User: The target is a cyanobacterial type II toxin-antitoxin system RelE/ParE family toxin: MPHRSRRWRKRFDCGHRGFGKYCHCCAVREMRRQAKAVQRKASREERSQQKRFNGFDLSMLPKAMIKKAKSILGKLTQGVHPGALGGKQFQFDRNLMRIPIGYRHRLLCRRKDDGIEPVELMTHEDYNSISHNTRR

The starting nanobody, numbered sequentially like the target, is: QVQLVESGGGLVQSGDSLRLSCTASGRTAVIGDMGWYRQAPGKRRELVADINRGGNTDYADSVKGRFTISRDNTKDTVYLQMNSLKPEDTAVYYCNAERLIGKRDYWGKGTQVTVSS

Computed backbone of the complex, before any changes:
Amino acid sequence: MPHRSRRWRKRFDCGHRGFGKYCHCCAVREMRRQAKAVQRKASREERSQQKRFNGFDLSMLPKAMIKKAKSILGKLTQGVHPGALGGKQFQFDRNLMRIPIGYRHRLLCRRKDDGIEPVELMTHEDYNSISHNTRR
Amino acid sequence: QVQLVESGGGLVQSGDSLRLSCTASGRTAVIGDMGWYRQAPGKRRELVADINRGGNTDYADSVKGRFTISRDNTKDTVYLQMNSLKPEDTAVYYCNAERLIGKRDYWGKGTQVTVSS
């Protein structure tokens, strides 16, 4: 074990002086840098979590529409019928429904024996592609 | 992620029937078109049959009247009923599925079908 005497302070490669195997001044600076990096990462994760609900990533939605999407998802979980939310069935598959979220987005849902399963968010462009993919 | 699992392949005699099935699993996508492709040794992969989510089908000329494609949208499963099998139907059969939204598609690992004379 190294002695804890008052002996001569070493000069480390960084130029600081101290005792032991490594420079405590540089170690403290590095710990502070790492702590700040961890805090910045945690803050980014918290903001990202505010755009999520029930496992859905809502980050593609405008900020104003995120509240509406959470309300719709919550009501679906409580058993509210999609028709009361403005939902409509697709002609090509009565087990698929879409629920509007504002003017530019829709929630794609699937009917199951145990209720309505929300599957994914889609844009107006995504919705138009469905029509082209199902004509054959 | 979507994974496709095929089953139903095997060795049969000419004139026999087989039923292939393929299930798409994945909770983040709705599957649109599904289909079957086949590849015999030394040949290019070819479409055998496909079916869209609305039930519209298309068949290769070589299998029309003998093969029937169908699907169960509640299970995301596609079936290929192969009747009156011939030695020229011998191939590895691949399941294909396309997302309803976007252009991404997925392929199974394939199942061997061998028809002896």

Model: All structures and binding effects here are computed, not measured.

User: Take D58N+I101V. The binder's D58, in CDR2, has no stable contact, while I101, in CDR3, rests against target E120, M122, D126 and I130. Does this variant retain less affinity than the starting design?

Model: No, it is predicted to hold more, and becomes the running best. V101 keeps the same partners and N58 gains none, so the contacts leave the improvement unexplained.

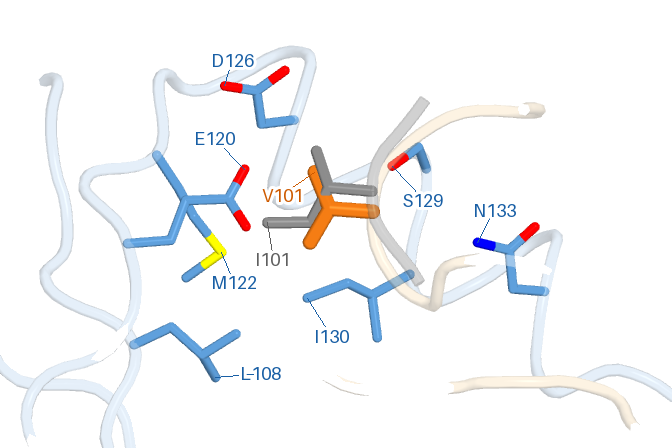
I101V, old side chain gray and new orange, with target E120, M122, D126 and I130 in blue. The close-ups each come from a single predicted structure, whose polar contacts are dashed; a bond that most other predictions lack is treated as absent in the text.

User: What is your verdict on D33N+E98L: help, hindrance or neither? D33, in CDR1, forms a salt bridge with target R136, and E98, in CDR3, grazes target N133.

Model: A predicted help, and both carry forward. N33 meets target T134 and hydrogen-bonds to the backbone of N133 and R135, while L98 settles against N133. This closer fit may outweigh the salt bridges to R136 lost from binder positions 33 and 50.

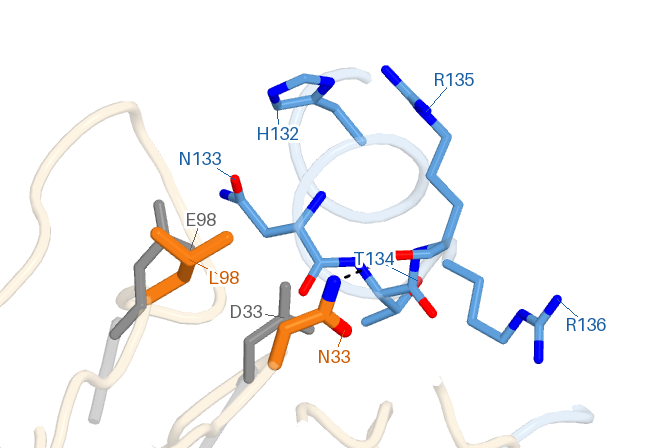
D33N+E98L with target N133, T134, R135 and R136.

User: Predict the consequence of T28N+L98Y+L100Y. T28, in CDR1, brushes target V119. In CDR3, L98 touches target N133, and L100 lies against target F92, L108 and I130, its backbone bonding to N133.

Model: Probably much weaker engagement, so the running best stands. No reliable pose emerges. The tyrosines may be too bulky, but no mutation is isolated.

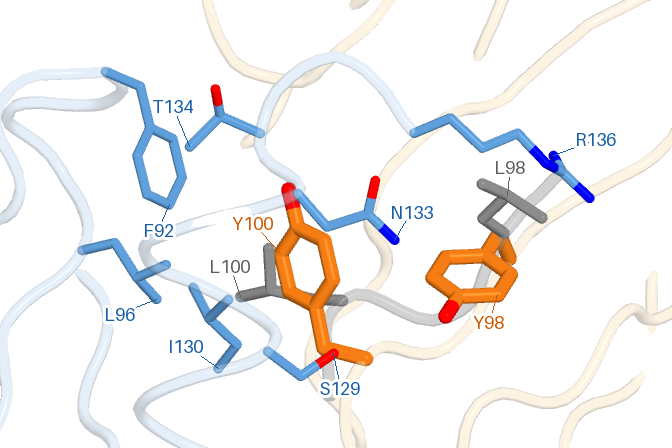
L98Y+L100Y with target F92, I130 and N133.

User: N52, in CDR2, touches target T134 and hydrogen-bonds to its backbone. Does N52T retain less affinity than the running best?

Model: No, it is predicted to hold far more, and is kept. T52 gives up that bond and sits against target T134 and R135. Its compact, branched side chain may fit this stretch better.

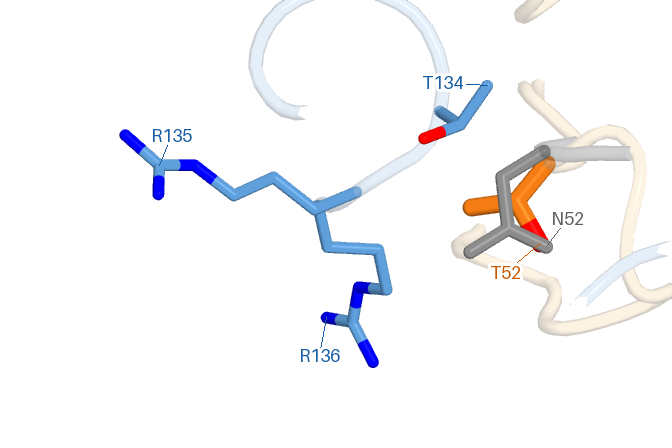
N52T with target T134, R135 and R136.

User: Is G32N+R53W a help, a hindrance or neither? G32, in CDR1, skims target N133 and T134. R53, in CDR2, lies along target F92 and L96 and pairs with D93.

Model: A large predicted hindrance, so both are dropped. N32 bonds to the backbone of target N133. W53 touches and hydrogen-bonds to target D93, but loses the salt bridge and both hydrophobic partners. Those losses, with loosened contacts at binder N33 and L100, are plausible causes.

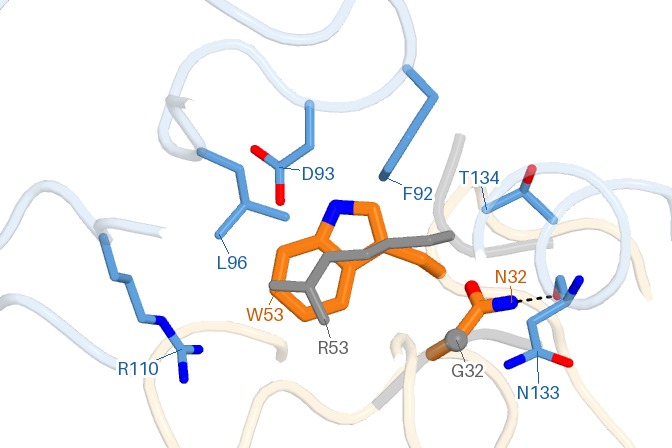
G32N+R53W with target F92, D93, L96 and N133.

User: What would R104G do to engagement? R104, in CDR3, has no lasting target contact.

Model: Probably weaken it, so R104 stays. G104 has no partner either, but binder L98 leaves target N133 and binder R53 nears the like-charged target R110. Glycine may act indirectly by making the loop floppier.

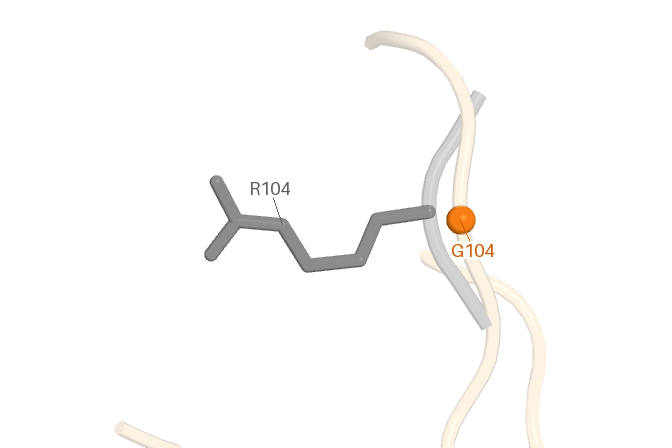
R104G, with no target residue near enough to draw.

User: Does V30I+I31P+N56D retain less affinity than the running best? In CDR1, V30 contacts target L96 and V119, and I31 has no regular partner. N56, in CDR2, just reaches target R136.

Model: No, its predicted affinity is higher, and all three carry forward. I30 adds target R110 to the old partners, while P31 and D56 make no stable contact. Binder N73 gains a backbone hydrogen bond to R110, though binder R53 approaches that positive charge. Isoleucine may fill the patch better and proline may stiffen the loop, but their effects are not separated.

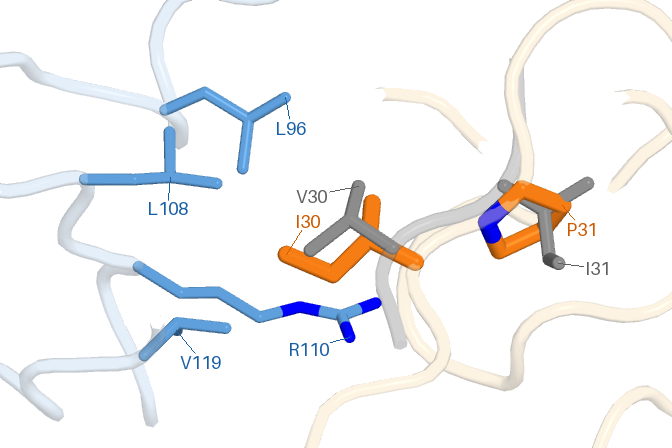
V30I+I31P with target L96, R110 and V119.

User: Your verdict on T52N+R99K+V101I? T52 now only brushes target T134, R135 and R136. R99, in CDR3, pairs with target E120 and makes a backbone bond to N133. V101 touches target E120, M122, D126 and I130.

Model: A large hindrance in the predictions, and none is kept. N52 and K99 preserve the old contacts, I101 adds target L108, and binder T28 and D56 gain contacts too, so the contacts don't explain the drop. Undoing the favorable N52T is a reasonable suspect.

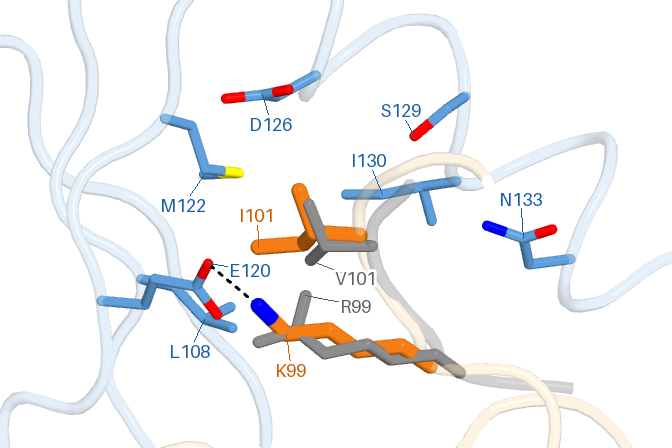
R99K+V101I with target L108, E120, M122 and I130.

User: Predict the effect of N33D+G54A+L98R. N33 touches target T134 and bonds to the backbone of N133 and R135. G54, in CDR2, grazes target F92, and L98 leans on target N133.

Model: Probably weaker engagement, so the variant is set aside. D33 keeps target N133 and T134 but shifts from R135 to R136, and A54 meets target F92. R98 still touches target N133 but lies near R136. Repulsion there may contribute, as may binder L100 losing target L108.

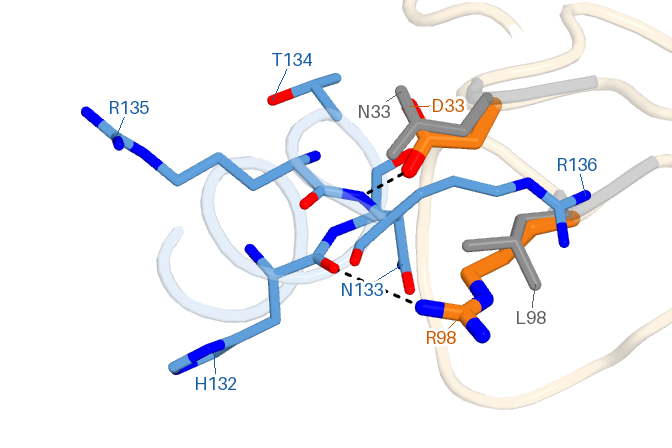
N33D+L98R with target N133, T134 and R136.

User: L100 sits against target F92, L108 and I130. Does L100R retain less affinity than the running best?

Model: Yes, far less is predicted, so L100 stays. The variant cannot be placed with confidence. A long, charged side chain probably suits this hydrophobic patch poorly.

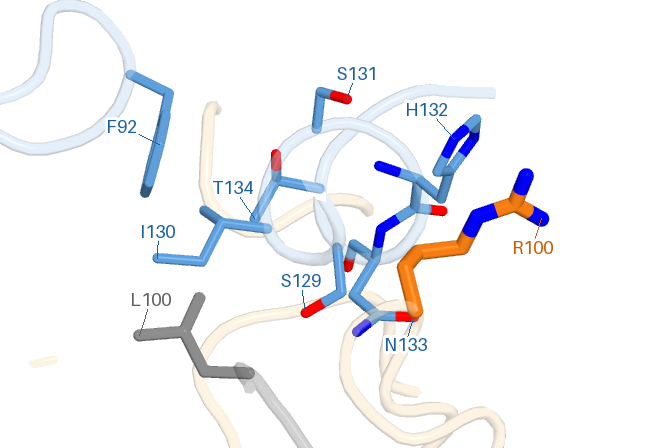
L100R laid onto the earlier design's pose, with target F92, I130 and N133.

User: Would N33Q+L100V+V101Q help, hinder or do neither? N33 holds target N133 through R135, L100 covers that hydrophobic patch, and V101 meets target E120, M122, D126 and I130.

Model: It is expected to hinder greatly, and is discarded. Q33 only skims its partners, and V100 loses target F92 and L108. Q101 hydrogen-bonds to target E120 and touches L108, but leaves M122, D126 and I130. The new contacts apparently cannot replace the lost packing.

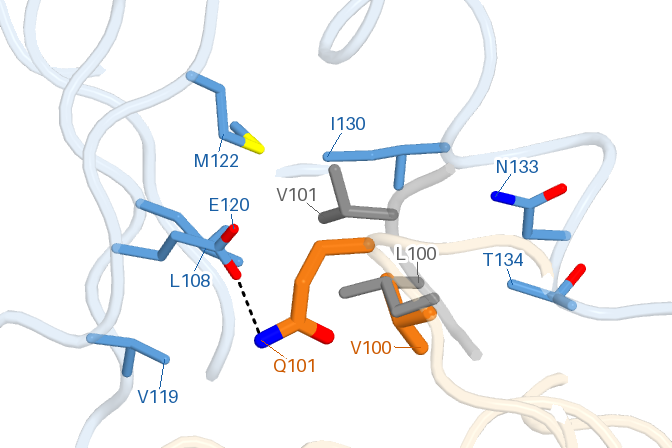
L100V+V101Q with target L108, E120, M122 and I130.

User: What follows for engagement from I30A? I30 rests on target L96, R110 and V119.

Model: Probably much weaker engagement, so I30 remains. A30 scarcely reaches target R110 and V119, and binder L100 loses target F92. Alanine likely leaves a gap that new hydrogen bonds from binder A29 and N73 cannot offset.

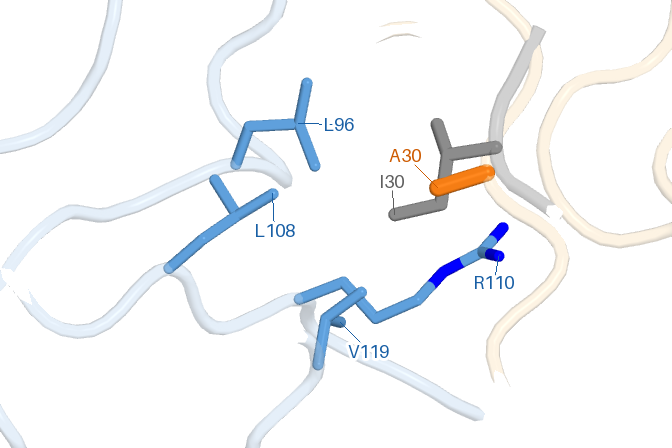
I30A with target L96, L108, R110 and V119.

User: Does N33I+R99H retain less affinity than the running best? N33 bonds to the target backbone at N133 and R135, and R99 pairs with target E120.

Model: Yes, much less by prediction, and neither is adopted. I33 contacts target N133 and T134 but lacks the R135 bond, while H99 keeps its backbone bond and loses the salt bridge. Either polar loss could matter, as could binder L100 parting from target L108.

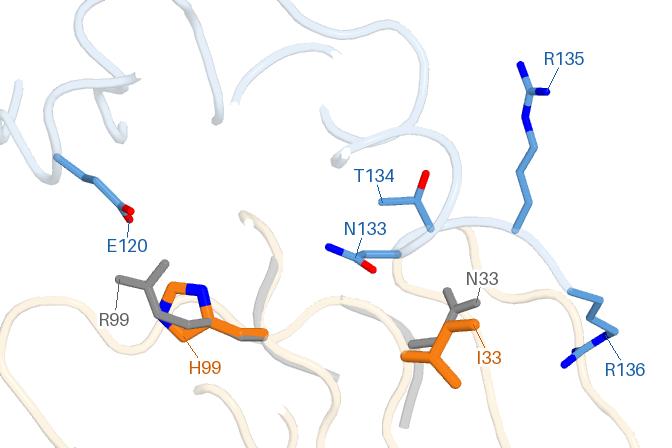
N33I+R99H with target E120, N133 and R135.

User: How do you judge I30F+L100R? I30 contacts target L96, R110 and V119, and L100 contacts target F92, L108 and I130.

Model: A large predicted hindrance, leaving the running best unchanged. There is no trustworthy pose to inspect. Since L100R alone is already very unfavorable, this says little about F30.

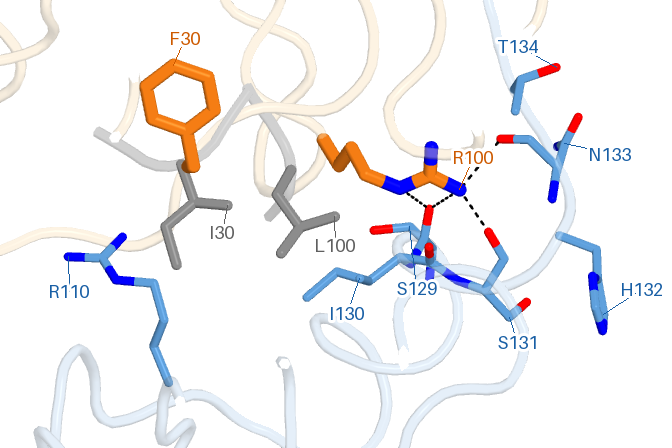
I30F+L100R with target R110, I130 and N133.

User: Predict the consequence of T28I+N33H+R99N. T28 lightly touches target V119 and E120, N33 grips target N133 through R135, and R99 bridges to target E120.

Model: Probably far weaker engagement, so nothing carries forward. I28 grazes target V119. H33 keeps the bond to target R135 but loses the backbone pairing with N133, and N99 loses target E120. These losses may add up, and binder L100 again slips off target L108.

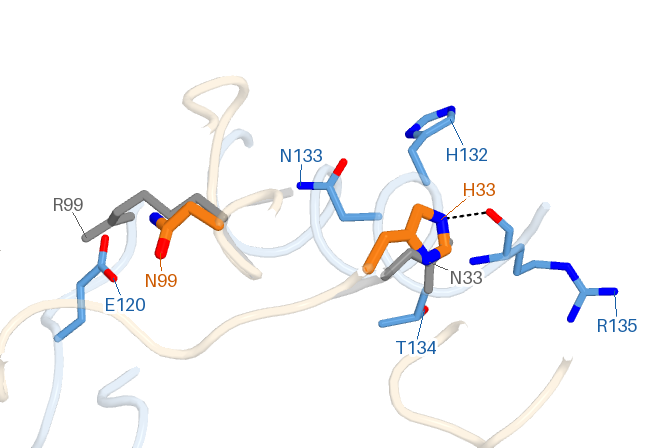
N33H+R99N with target E120, N133, T134 and R135.

User: Does N33D alone retain less affinity than the running best? N33 lies against target T134 and bonds to the backbone on either side.

Model: Yes, far less is predicted, so N33 stays. D33 merely brushes target N133, and binder L100 loses target L108. Unlike asparagine, aspartate's side chain cannot donate a hydrogen bond, which may unsettle this segment. The milder drop with N33D+G54A+L98R suggests its companions partly compensate.

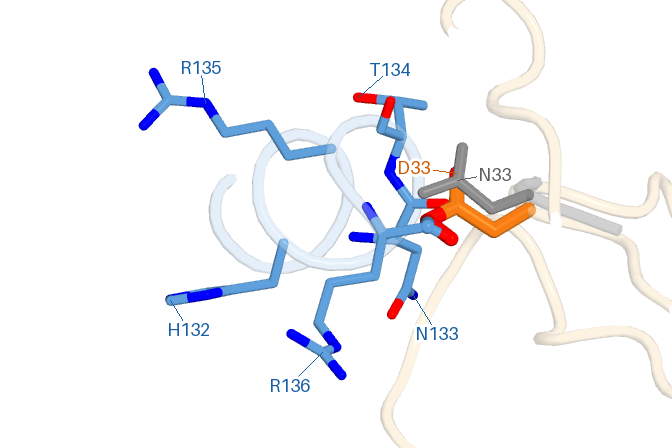
N33D with target N133, T134, R135 and R136.

User: Which design is best overall?

Model: The one carrying V30I+I31P+D33N+N52T+N56D+D58N+E98L+I101V, predicted to bind far better than the start, with a confidently modelled interface: QVQLVESGGGLVQSGDSLRLSCTASGRTAIPGNMGWYRQAPGKRRELVADITRGGDTNYADSVKGRFTISRDNTKDTVYLQMNSLKPEDTAVYYCNALRLVGKRDYWGKGTQVTVSS

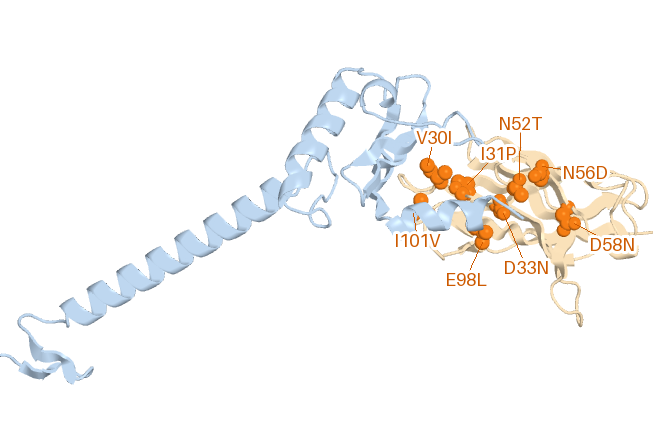
The whole final complex, target pale blue and binder pale orange, with side chains that differ from the start as orange spheres.

User: What does this target want from a binder?

Model: The predictions favor medium-sized aliphatic side chains on its hydrophobic surface: I30 against target L96 and V119, L100 against target F92, L108 and I130, and V101 against target M122 and I130. Along the target's C-terminal stretch, they favor a neutral amide at binder 33 and threonine at 52, with L98 beside target N133.

Salt bridges surround these contacts in the final model, joining binder R53, R99, D50 and framework D76 to target D93, E120, R136 and R110, respectively.

Single mutations argue against alanine at binder 30, aspartate at 33, arginine at 100 and glycine at 104. Replacing R53 or R99 also looks unfavorable in the predictions, though that evidence comes only from combined mutations.